The starting design is an antibody Fv modelled against a GCN5-related N-acetyltransferase from Bacillota. Its heavy CDR-H3 reaches into a strand-lined surface, with CDR-H1 and CDR-H2 on neighboring loops and the light chain along the rim. All structures and binding effects here are computed predictions, and none has been measured.

Target: MITRPVIRHDMTVVPPHKTRDDKYYIGFFDGDKLIAMLDLITKYPDEITAWVGLFMVDSQYQGKGIGTEIFSDIMSALKKSGFKQIELAYAKGNKQSEHFWEKNGFFKTGNEAEEPGYTAIVMGRLL

Starting design: VH: QVQLQESGPGLVKPSETLSLTCTVSGGLMKYFYWSWVRQPPGKGLEWIGYIYSTGSTNYNPSLKSRLTISVDMSKSQFSLTLSSATAADTAVYYCARDPILDPSNYLAYWGQGTLVTVSS VL: DIVMTQSPLSLPVTPGEPASISCRSSQSLLNPFGFNLLAWYLQKPGQSPQLLIYLASNRVSGVPDRFSGSGSGTDFTLKISRVEAEDVGVYYCMQYLEYPYTFGQGTRLEIK

Predicted structure:
Amino acid sequence: MITRPVIRHDMTVVPPHKTRDDKYYIGFFDGDKLIAMLDLITKYPDEITAWVGLFMVDSQYQGKGIGTEIFSDIMSALKKSGFKQIELAYAKGNKQSEHFWEKNGFFKTGNEAEEPGYTAIVMGRLL
Amino acid sequence: QVQLQESGPGLVKPSETLSLTCTVSGGLMKYFYWSWVRQPPGKGLEWIGYIYSTGSTNYNPSLKSRLTISVDMSKSQFSLTLSSATAADTAVYYCARDPILDPSNYLAYWGQGTLVTVSS
Amino acid sequence: DIVMTQSPLSLPVTPGEPASISCRSSQSLLNPFGFNLLAWYLQKPGQSPQLLIYLASNRVSGVPDRFSGSGSGTDFTLKISRVEAEDVGVYYCMQYLEYPYTFGQGTRLEIK
């Protein structure tokens, strides 16, 4: 799935992961260079929500607003597809992730989940 | 601390329905895929299937025709039924929870297990 | 279904010596992002399985560093650098790339 007009290489380079019906792996390219990756689960935790499992931006492209721009395009595409909200979790104590998602309009939902070796904090945003 | 506890009859007659419940305490039901796994005495592990809080299921094809997994969010429970039980269904049954998603869907937390014997 | 094959099935070890357990899958366990979706579990006598390693090589917090996982694609190894008495039990690999999730047959580690 191509979500930016300046990225010429499409999602066929990184095919969807098949462990669940609604799971997608999306690559974002500048020419042949993979500059960001998104692991997206649609209809999770419910039918109106999409979940971000992983979002990574190449270190060369960090701090230049690329992550915010890519994520804004993803949110627009999800809204057009009929989703009403987006959720994610990050590891408690990861201030870089916390800051990034707060900057992008996410807020803590109050849900936390215990995981082996860390606590996951759930954040959400309306689309 | 999330804890999972299996319960149900330890003895089931052949041709009858095997029925188990997993009670979840100290954690959320939402966000997770709730699995059943079984282990015949002295043998290895077999994943049975999962249920998600919305009722969506995925079943091991080897058991699919006899298998039902259900969830009761109000009781923080999910349940397993396996119809037409045979001696081959004798096993320790475990319930398990995956991590909050992505990128890994391994079985992170397990219950204590309960033995179900199918015998006349 | 992805078939997982473990070897050896029985592994007697003298305390303090290393142990190595092999797990082979019938198809690659690499996902599109290059992660190997393989986990290792230890089932101690009379207990439920406990997770040791996920993503082929990531130790769960609290698992001793004498345990290490390695491998990629179809061939995976769990190593214990110095076996201790508390390591006794049955070790299972599990693939979680595709449903149904499938386990290896188990490797019983025992002290000589």

Numbering is sequential along each chain. Binder residues are marked heavy or light, and all others belong to the target. Each variant is made from, and compared with, the best design so far: the incumbent.

## Heavy 31, 98 and 103

Heavy Tyr31 contacts Pro45, Trp51 and Val122 and hydrogen-bonds to Tyr44, Glu87 and Asn111. Heavy Asp98 grazes Arg20, and heavy Pro103 grazes Lys23 and Asp39. What follows from combining heavy p.Tyr31Glu, p.Asp98Pro and p.Pro103Glu?

Predicted affinity is far lower, and no reliable binding pose emerges. Trading a well-connected ring for an acid near Glu87 may be costly, but no edit can be singled out.

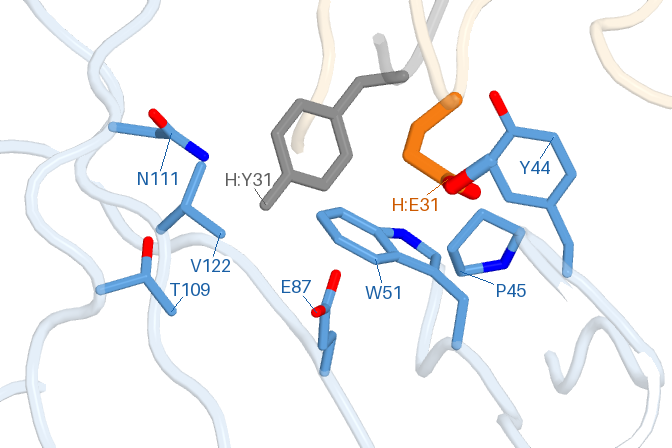
Heavy p.Tyr31Glu near Trp51, Glu87 and Asn111, with the old side chain gray, the new one orange and target residues blue. These views use one predicted model apiece and draw its polar contacts as dashes; a bond that most other predictions lack is treated as absent in the text.

## Light 101

Light Tyr101 makes no lasting target contact. Does light p.Tyr101Ile matter?

The variant is strongly disfavored by the calculation and cannot be placed with confidence. Target contacts do not explain this.

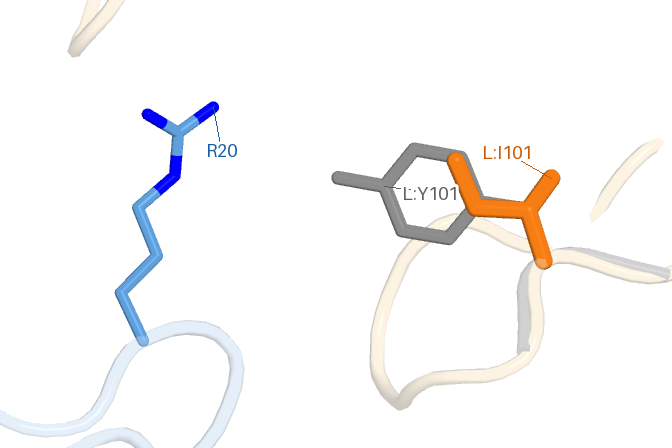
Light p.Tyr101Ile near Arg20, overlaid on the earlier pose.

## Heavy 52

Heavy Tyr52 lies against Tyr44 and Pro45, hydrogen-bonding to the latter's backbone. How does heavy p.Tyr52Ile fare?

It is expected to enhance affinity greatly and becomes the incumbent. Isoleucine keeps the Tyr44 contact, and heavy Phe32 gains a backbone hydrogen bond with Tyr44. The smaller side chain may let this target loop settle more comfortably.

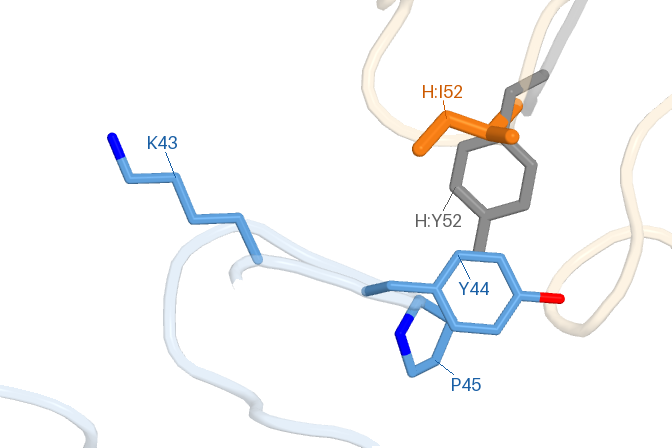
Heavy p.Tyr52Ile beside Lys43, Tyr44 and Pro45.

## Heavy 100

Heavy Ile100 rests against Trp51, Ala89, Ala113 and Glu115, with a backbone hydrogen bond to Glu115. What does heavy p.Ile100Glu do?

Predicted affinity is lower, so the incumbent stays. The glutamate lies instead by Ile41 and Tyr44, forming salt bridges with Arg20 and Lys23. These apparently cannot repay the loss of the largely hydrophobic site.

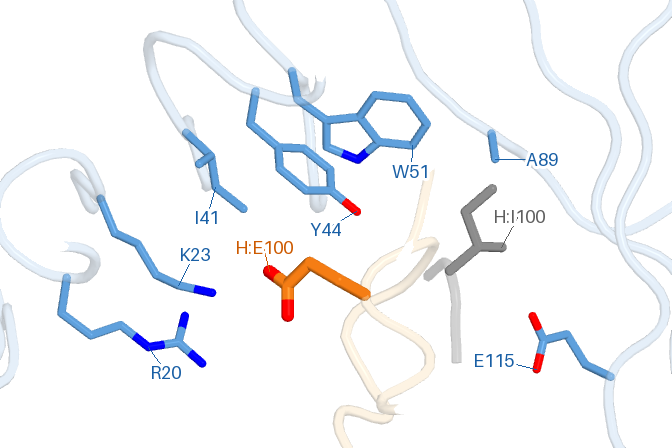
Heavy p.Ile100Glu with Arg20, Lys23, Trp51 and Ala89.

## Heavy 28, 31 and 99

Heavy Leu28 touches Asn111, heavy Tyr31 keeps its network around Trp51 and Glu87, and heavy Pro99 brushes Glu115 and Tyr118. What comes of heavy p.Leu28Asn, p.Tyr31Lys and p.Pro99Met together?

The variant underperforms badly in silico, with no dependable pose. Both charged replacements of heavy Tyr31 accompany large losses, suggesting that the ring matters, though neither is tested alone.

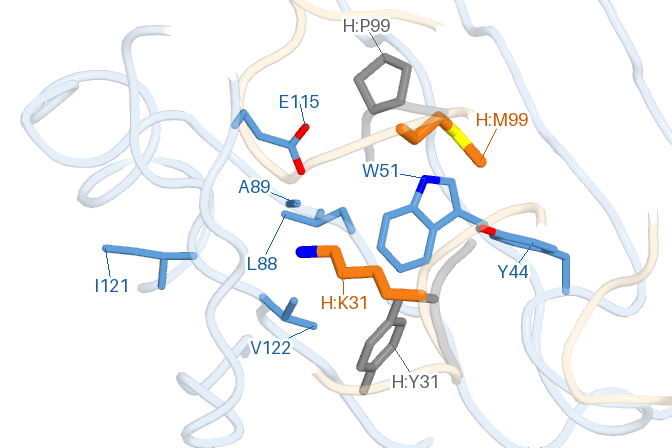
Heavy p.Tyr31Lys and p.Pro99Met near Trp51, Glu115 and Val122, overlaid on the earlier pose.

## Heavy 99

Heavy Pro99 only skims Glu115 and Tyr118. What happens with heavy p.Pro99Ser alone?

The calculation favors it, making it the incumbent. Serine hydrogen-bonds to Glu115, while heavy Val2 gains a backbone hydrogen bond with Glu114 and light Phe33 reaches Met56. Proline has no donor to offer, so a small hydroxyl side chain plausibly suits this acidic edge better.

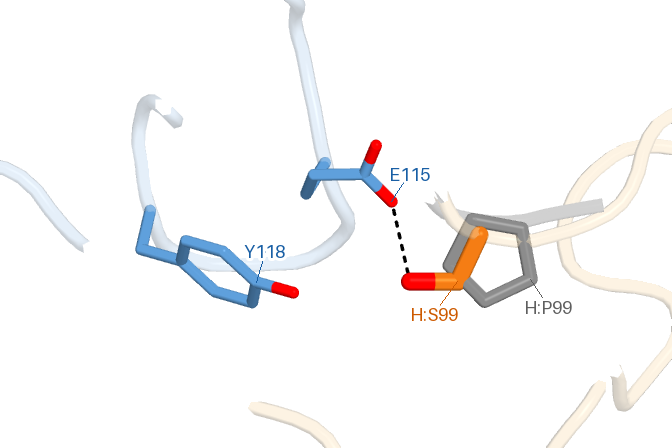
Heavy p.Pro99Ser beside Glu115 and Tyr118.

## Heavy 30, 102 and 105

Heavy Lys30 touches Pro45, and heavy Asn105 now only grazes Arg20 and Lys23. Heavy Asp102 bridges to Lys23 and contacts Gly53 and the like-charged Asp39. How do heavy p.Lys30Tyr, p.Asp102Glu and p.Asn105Gly perform together?

Predicted affinity is higher, and all three are carried forward. The tyrosine lies over Pro45 and Asp46, hydrogen-bonding to Asp46. The glutamate keeps the salt bridge, still near Asp39, and the glycine makes no stable contact. Elsewhere, heavy Tyr50 engages Arg20 and light Glu98 meets Lys18, while heavy Tyr31 loses its Tyr44 bond. Broader coverage of the Pro45 loop may help, but the credit cannot be divided.

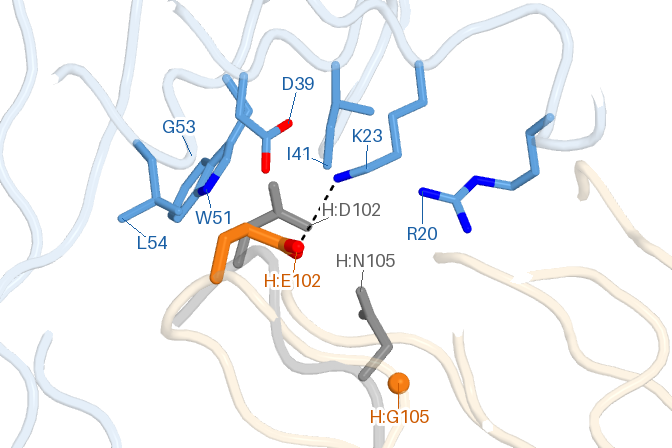
Heavy p.Asp102Glu and p.Asn105Gly near Arg20, Lys23, Asp39 and Gly53.

## Heavy 103

Heavy Pro103 now sits against Leu54. What is the effect of heavy p.Pro103Glu by itself?

This edit is expected to reduce affinity and is dropped. The glutamate hydrogen-bonds to Tyr25 but lies close to Asp39, and heavy Glu102 loses its Lys23 salt bridge. Charge repulsion and the loss of proline's rigidity probably unsettle the loop.

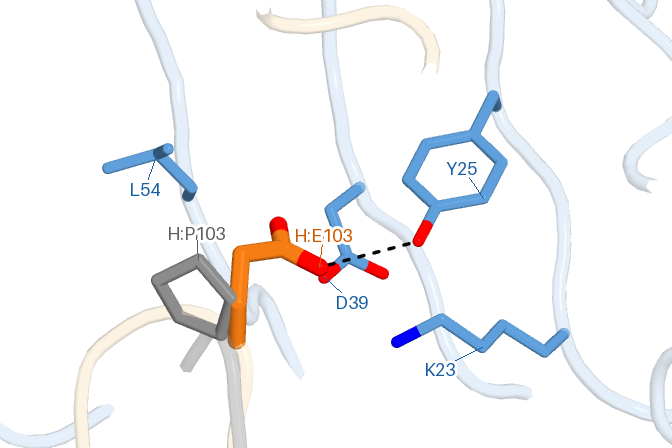
Heavy p.Pro103Glu among Lys23, Tyr25, Asp39 and Leu54.

## Light 101 again

Light Tyr101 still has no persistent target contact. What about light p.Tyr101Ser?

Predicted affinity is essentially unchanged, and the incumbent stands. Serine also stays off the target, while Arg20 trades heavy Tyr50 for a salt bridge with heavy Glu102. The ring seems dispensable here, so the earlier isoleucine result may reflect that side chain's branched shape or the different background.

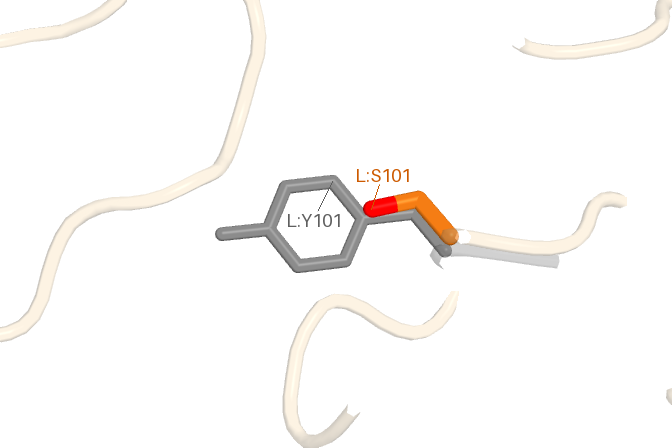
Light p.Tyr101Ser, with no target residue close enough to draw.

## Heavy 99 again

Heavy Ser99 hydrogen-bonds to Glu115. How does heavy p.Ser99Tyr compare?

Predicted affinity is much lower. Tyrosine finds no lasting contact, and the bonds from heavy Val2 and heavy Arg97 to Glu114 disappear. The bulky ring probably cannot put its hydroxyl where serine does, and disturbs its neighbors.

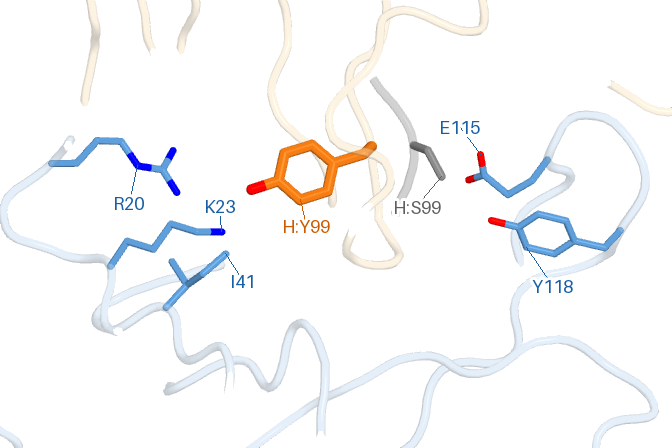
Heavy p.Ser99Tyr with Arg20, Lys23, Glu115 and Tyr118.

## Heavy 30, 99 and 102

Heavy Tyr30 bonds to Asp46, heavy Ser99 to Glu115, and heavy Glu102 pairs with Lys23. What results from heavy p.Tyr30Pro, p.Ser99Gly and p.Glu102Ile?

The combination is heavily disfavored by the calculation. Proline merely brushes Pro45, glycine hardly reaches Glu115, and isoleucine lies against Asp39, Ile41 and Gly53. The lost polar bonds likely outweigh relief from repulsion by Asp39, although each edit's share is unknown.

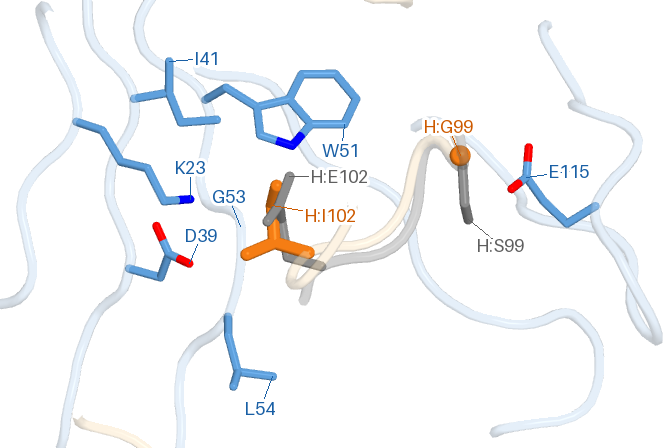
Heavy p.Glu102Ile and p.Ser99Gly near Lys23, Asp39, Gly53 and Glu115.

## Light 98

Light Glu98 leans on Lys18. Does light p.Glu98Gln shift the balance?

The variant performs about equally in silico and is not kept. Glutamine skims Lys18 and Thr19, heavy Tyr33 gains a hydrogen bond to Asp22, and heavy Tyr50 leaves Arg20. The charge, which forms no salt bridge, seems to contribute little.

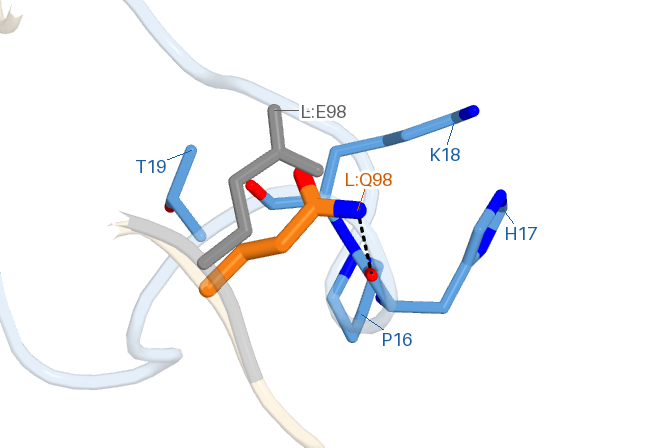
Light p.Glu98Gln beside His17, Lys18 and Thr19.

## Heavy 33

Heavy Tyr33 lies against Arg20 and Tyr44 and hydrogen-bonds to Arg20. Where does heavy p.Tyr33Gly lead?

It is expected to reduce affinity sharply. Glycine scarcely meets Tyr44, and the backbone bonds of heavy Phe32 with Tyr44 and heavy Val2 with Glu114 are lost. Removing the ring probably leaves a gap and loosens CDR-H1.

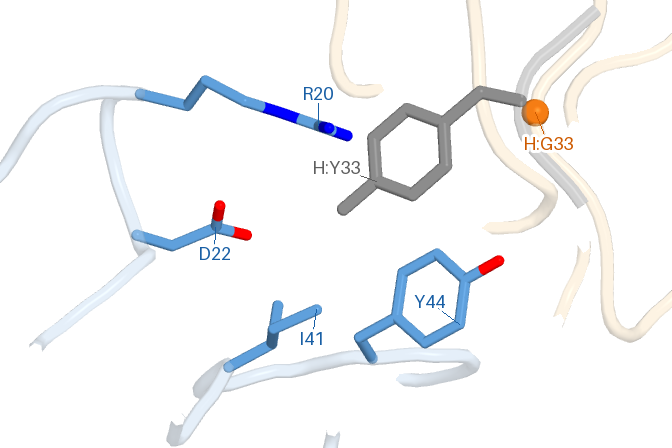
Heavy p.Tyr33Gly near Arg20, Asp22 and Tyr44.

## Light 35

Light Phe35 contacts Leu54. What does light p.Phe35Trp change?

The calculation has no clear preference, so phenylalanine stays. Tryptophan touches Met56 as well as Leu54. Either ring appears to serve this hydrophobic patch.

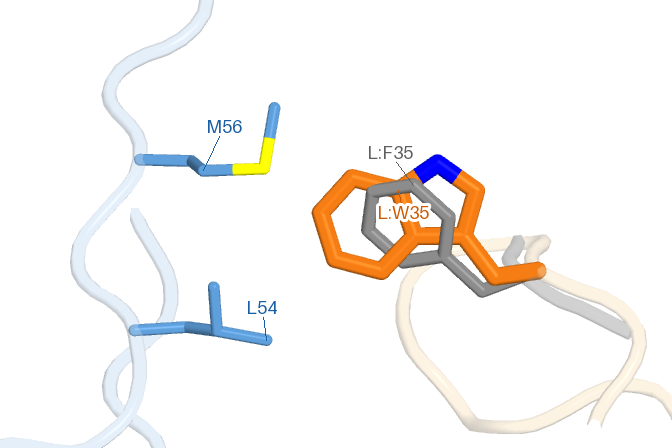
Light p.Phe35Trp beside Leu54 and Met56.

## Heavy 101

Heavy Leu101 nestles among Ala89, Tyr90, Ala91, Tyr118 and Ala120. How does the site respond to heavy p.Leu101Met?

Predicted affinity holds level, and leucine is retained. Methionine keeps these contacts except Ala91, and Arg20 again switches from heavy Tyr50 to heavy Glu102. The pocket seems to accept either similarly sized hydrophobic side chain.

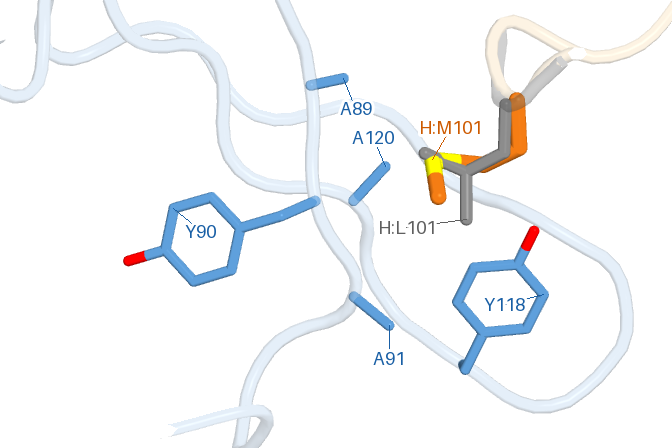
Heavy p.Leu101Met among Ala89, Tyr90, Ala91, Tyr118 and Ala120.

## Light 61

Light Ser61 touches Gly117. Does light p.Ser61Ile make a difference?

Little change in affinity is expected, and the incumbent remains. Isoleucine still touches only Gly117, while heavy Tyr50 loses Arg20. The extra bulk apparently finds nothing to fill.

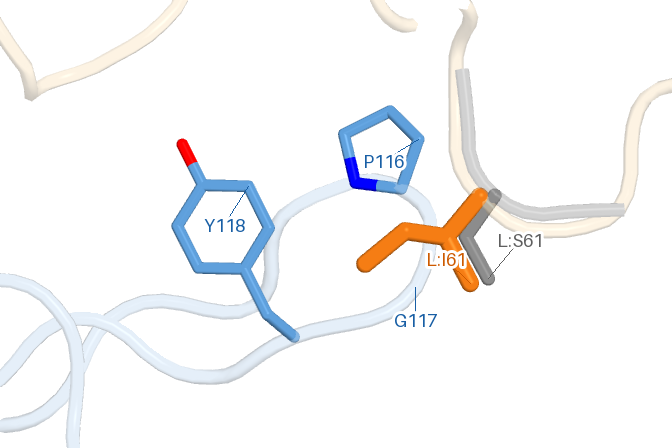
Light p.Ser61Ile near Pro116, Gly117 and Tyr118.

## Light 99

Light Tyr99 rests against Arg20. What follows from light p.Tyr99Asp?

The variant ties with the incumbent in silico and is set aside. Aspartate only grazes Lys18, Thr19 and Arg20, and light Tyr101 replaces heavy Tyr50 in hydrogen-bonding to Arg20. That flexible arginine seems to have interchangeable partners.

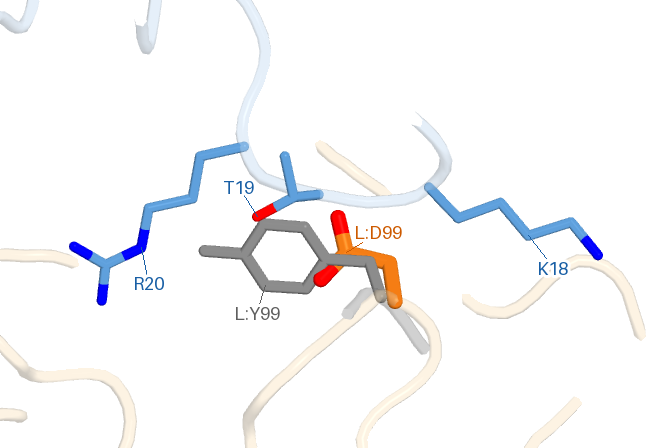
Light p.Tyr99Asp beside Lys18, Thr19 and Arg20.

## What the predictions favor

The best design carries heavy p.Lys30Tyr, p.Tyr52Ile, p.Pro99Ser, p.Asp102Glu and p.Asn105Gly. It has a confidently modelled interface and far higher predicted affinity than the start.

Final design: VH: QVQLQESGPGLVKPSETLSLTCTVSGGLMYYFYWSWVRQPPGKGLEWIGYIISTGSTNYNPSLKSRLTISVDMSKSQFSLTLSSATAADTAVYYCARDSILEPSGYLAYWGQGTLVTVSS VL: DIVMTQSPLSLPVTPGEPASISCRSSQSLLNPFGFNLLAWYLQKPGQSPQLLIYLASNRVSGVPDRFSGSGSGTDFTLKISRVEAEDVGVYYCMQYLEYPYTFGQGTRLEIK

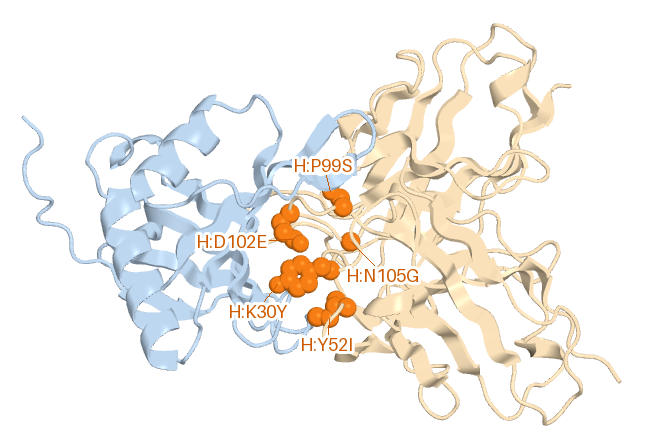
The final complex, with the target pale blue, the binder pale orange and the side chains that differ from the start as orange spheres.

The predictions favor hydrophobic side chains at the center: isoleucine at heavy 100 against Trp51 and Ala89, leucine or methionine at heavy 101 by Tyr90 and Tyr118, and proline at heavy 103 against Leu54. Around them, they favor a small hydrogen-bond donor at heavy 99 for Glu115, tyrosine at heavy 33 against Arg20 and Tyr44, and compact isoleucine at heavy 52. Tyrosines at heavy 30 and 31 and an acid at heavy 102 facing Lys23 also look useful, though that evidence comes from combined edits.

Light 35, 61, 98 and 99 tolerate the replacements tried without predicted gain. The calculations argue against acids at heavy 100 or 103, a bulky ring at heavy 99, stripping the side chain from heavy 33 and, in the starting background, isoleucine at light 101.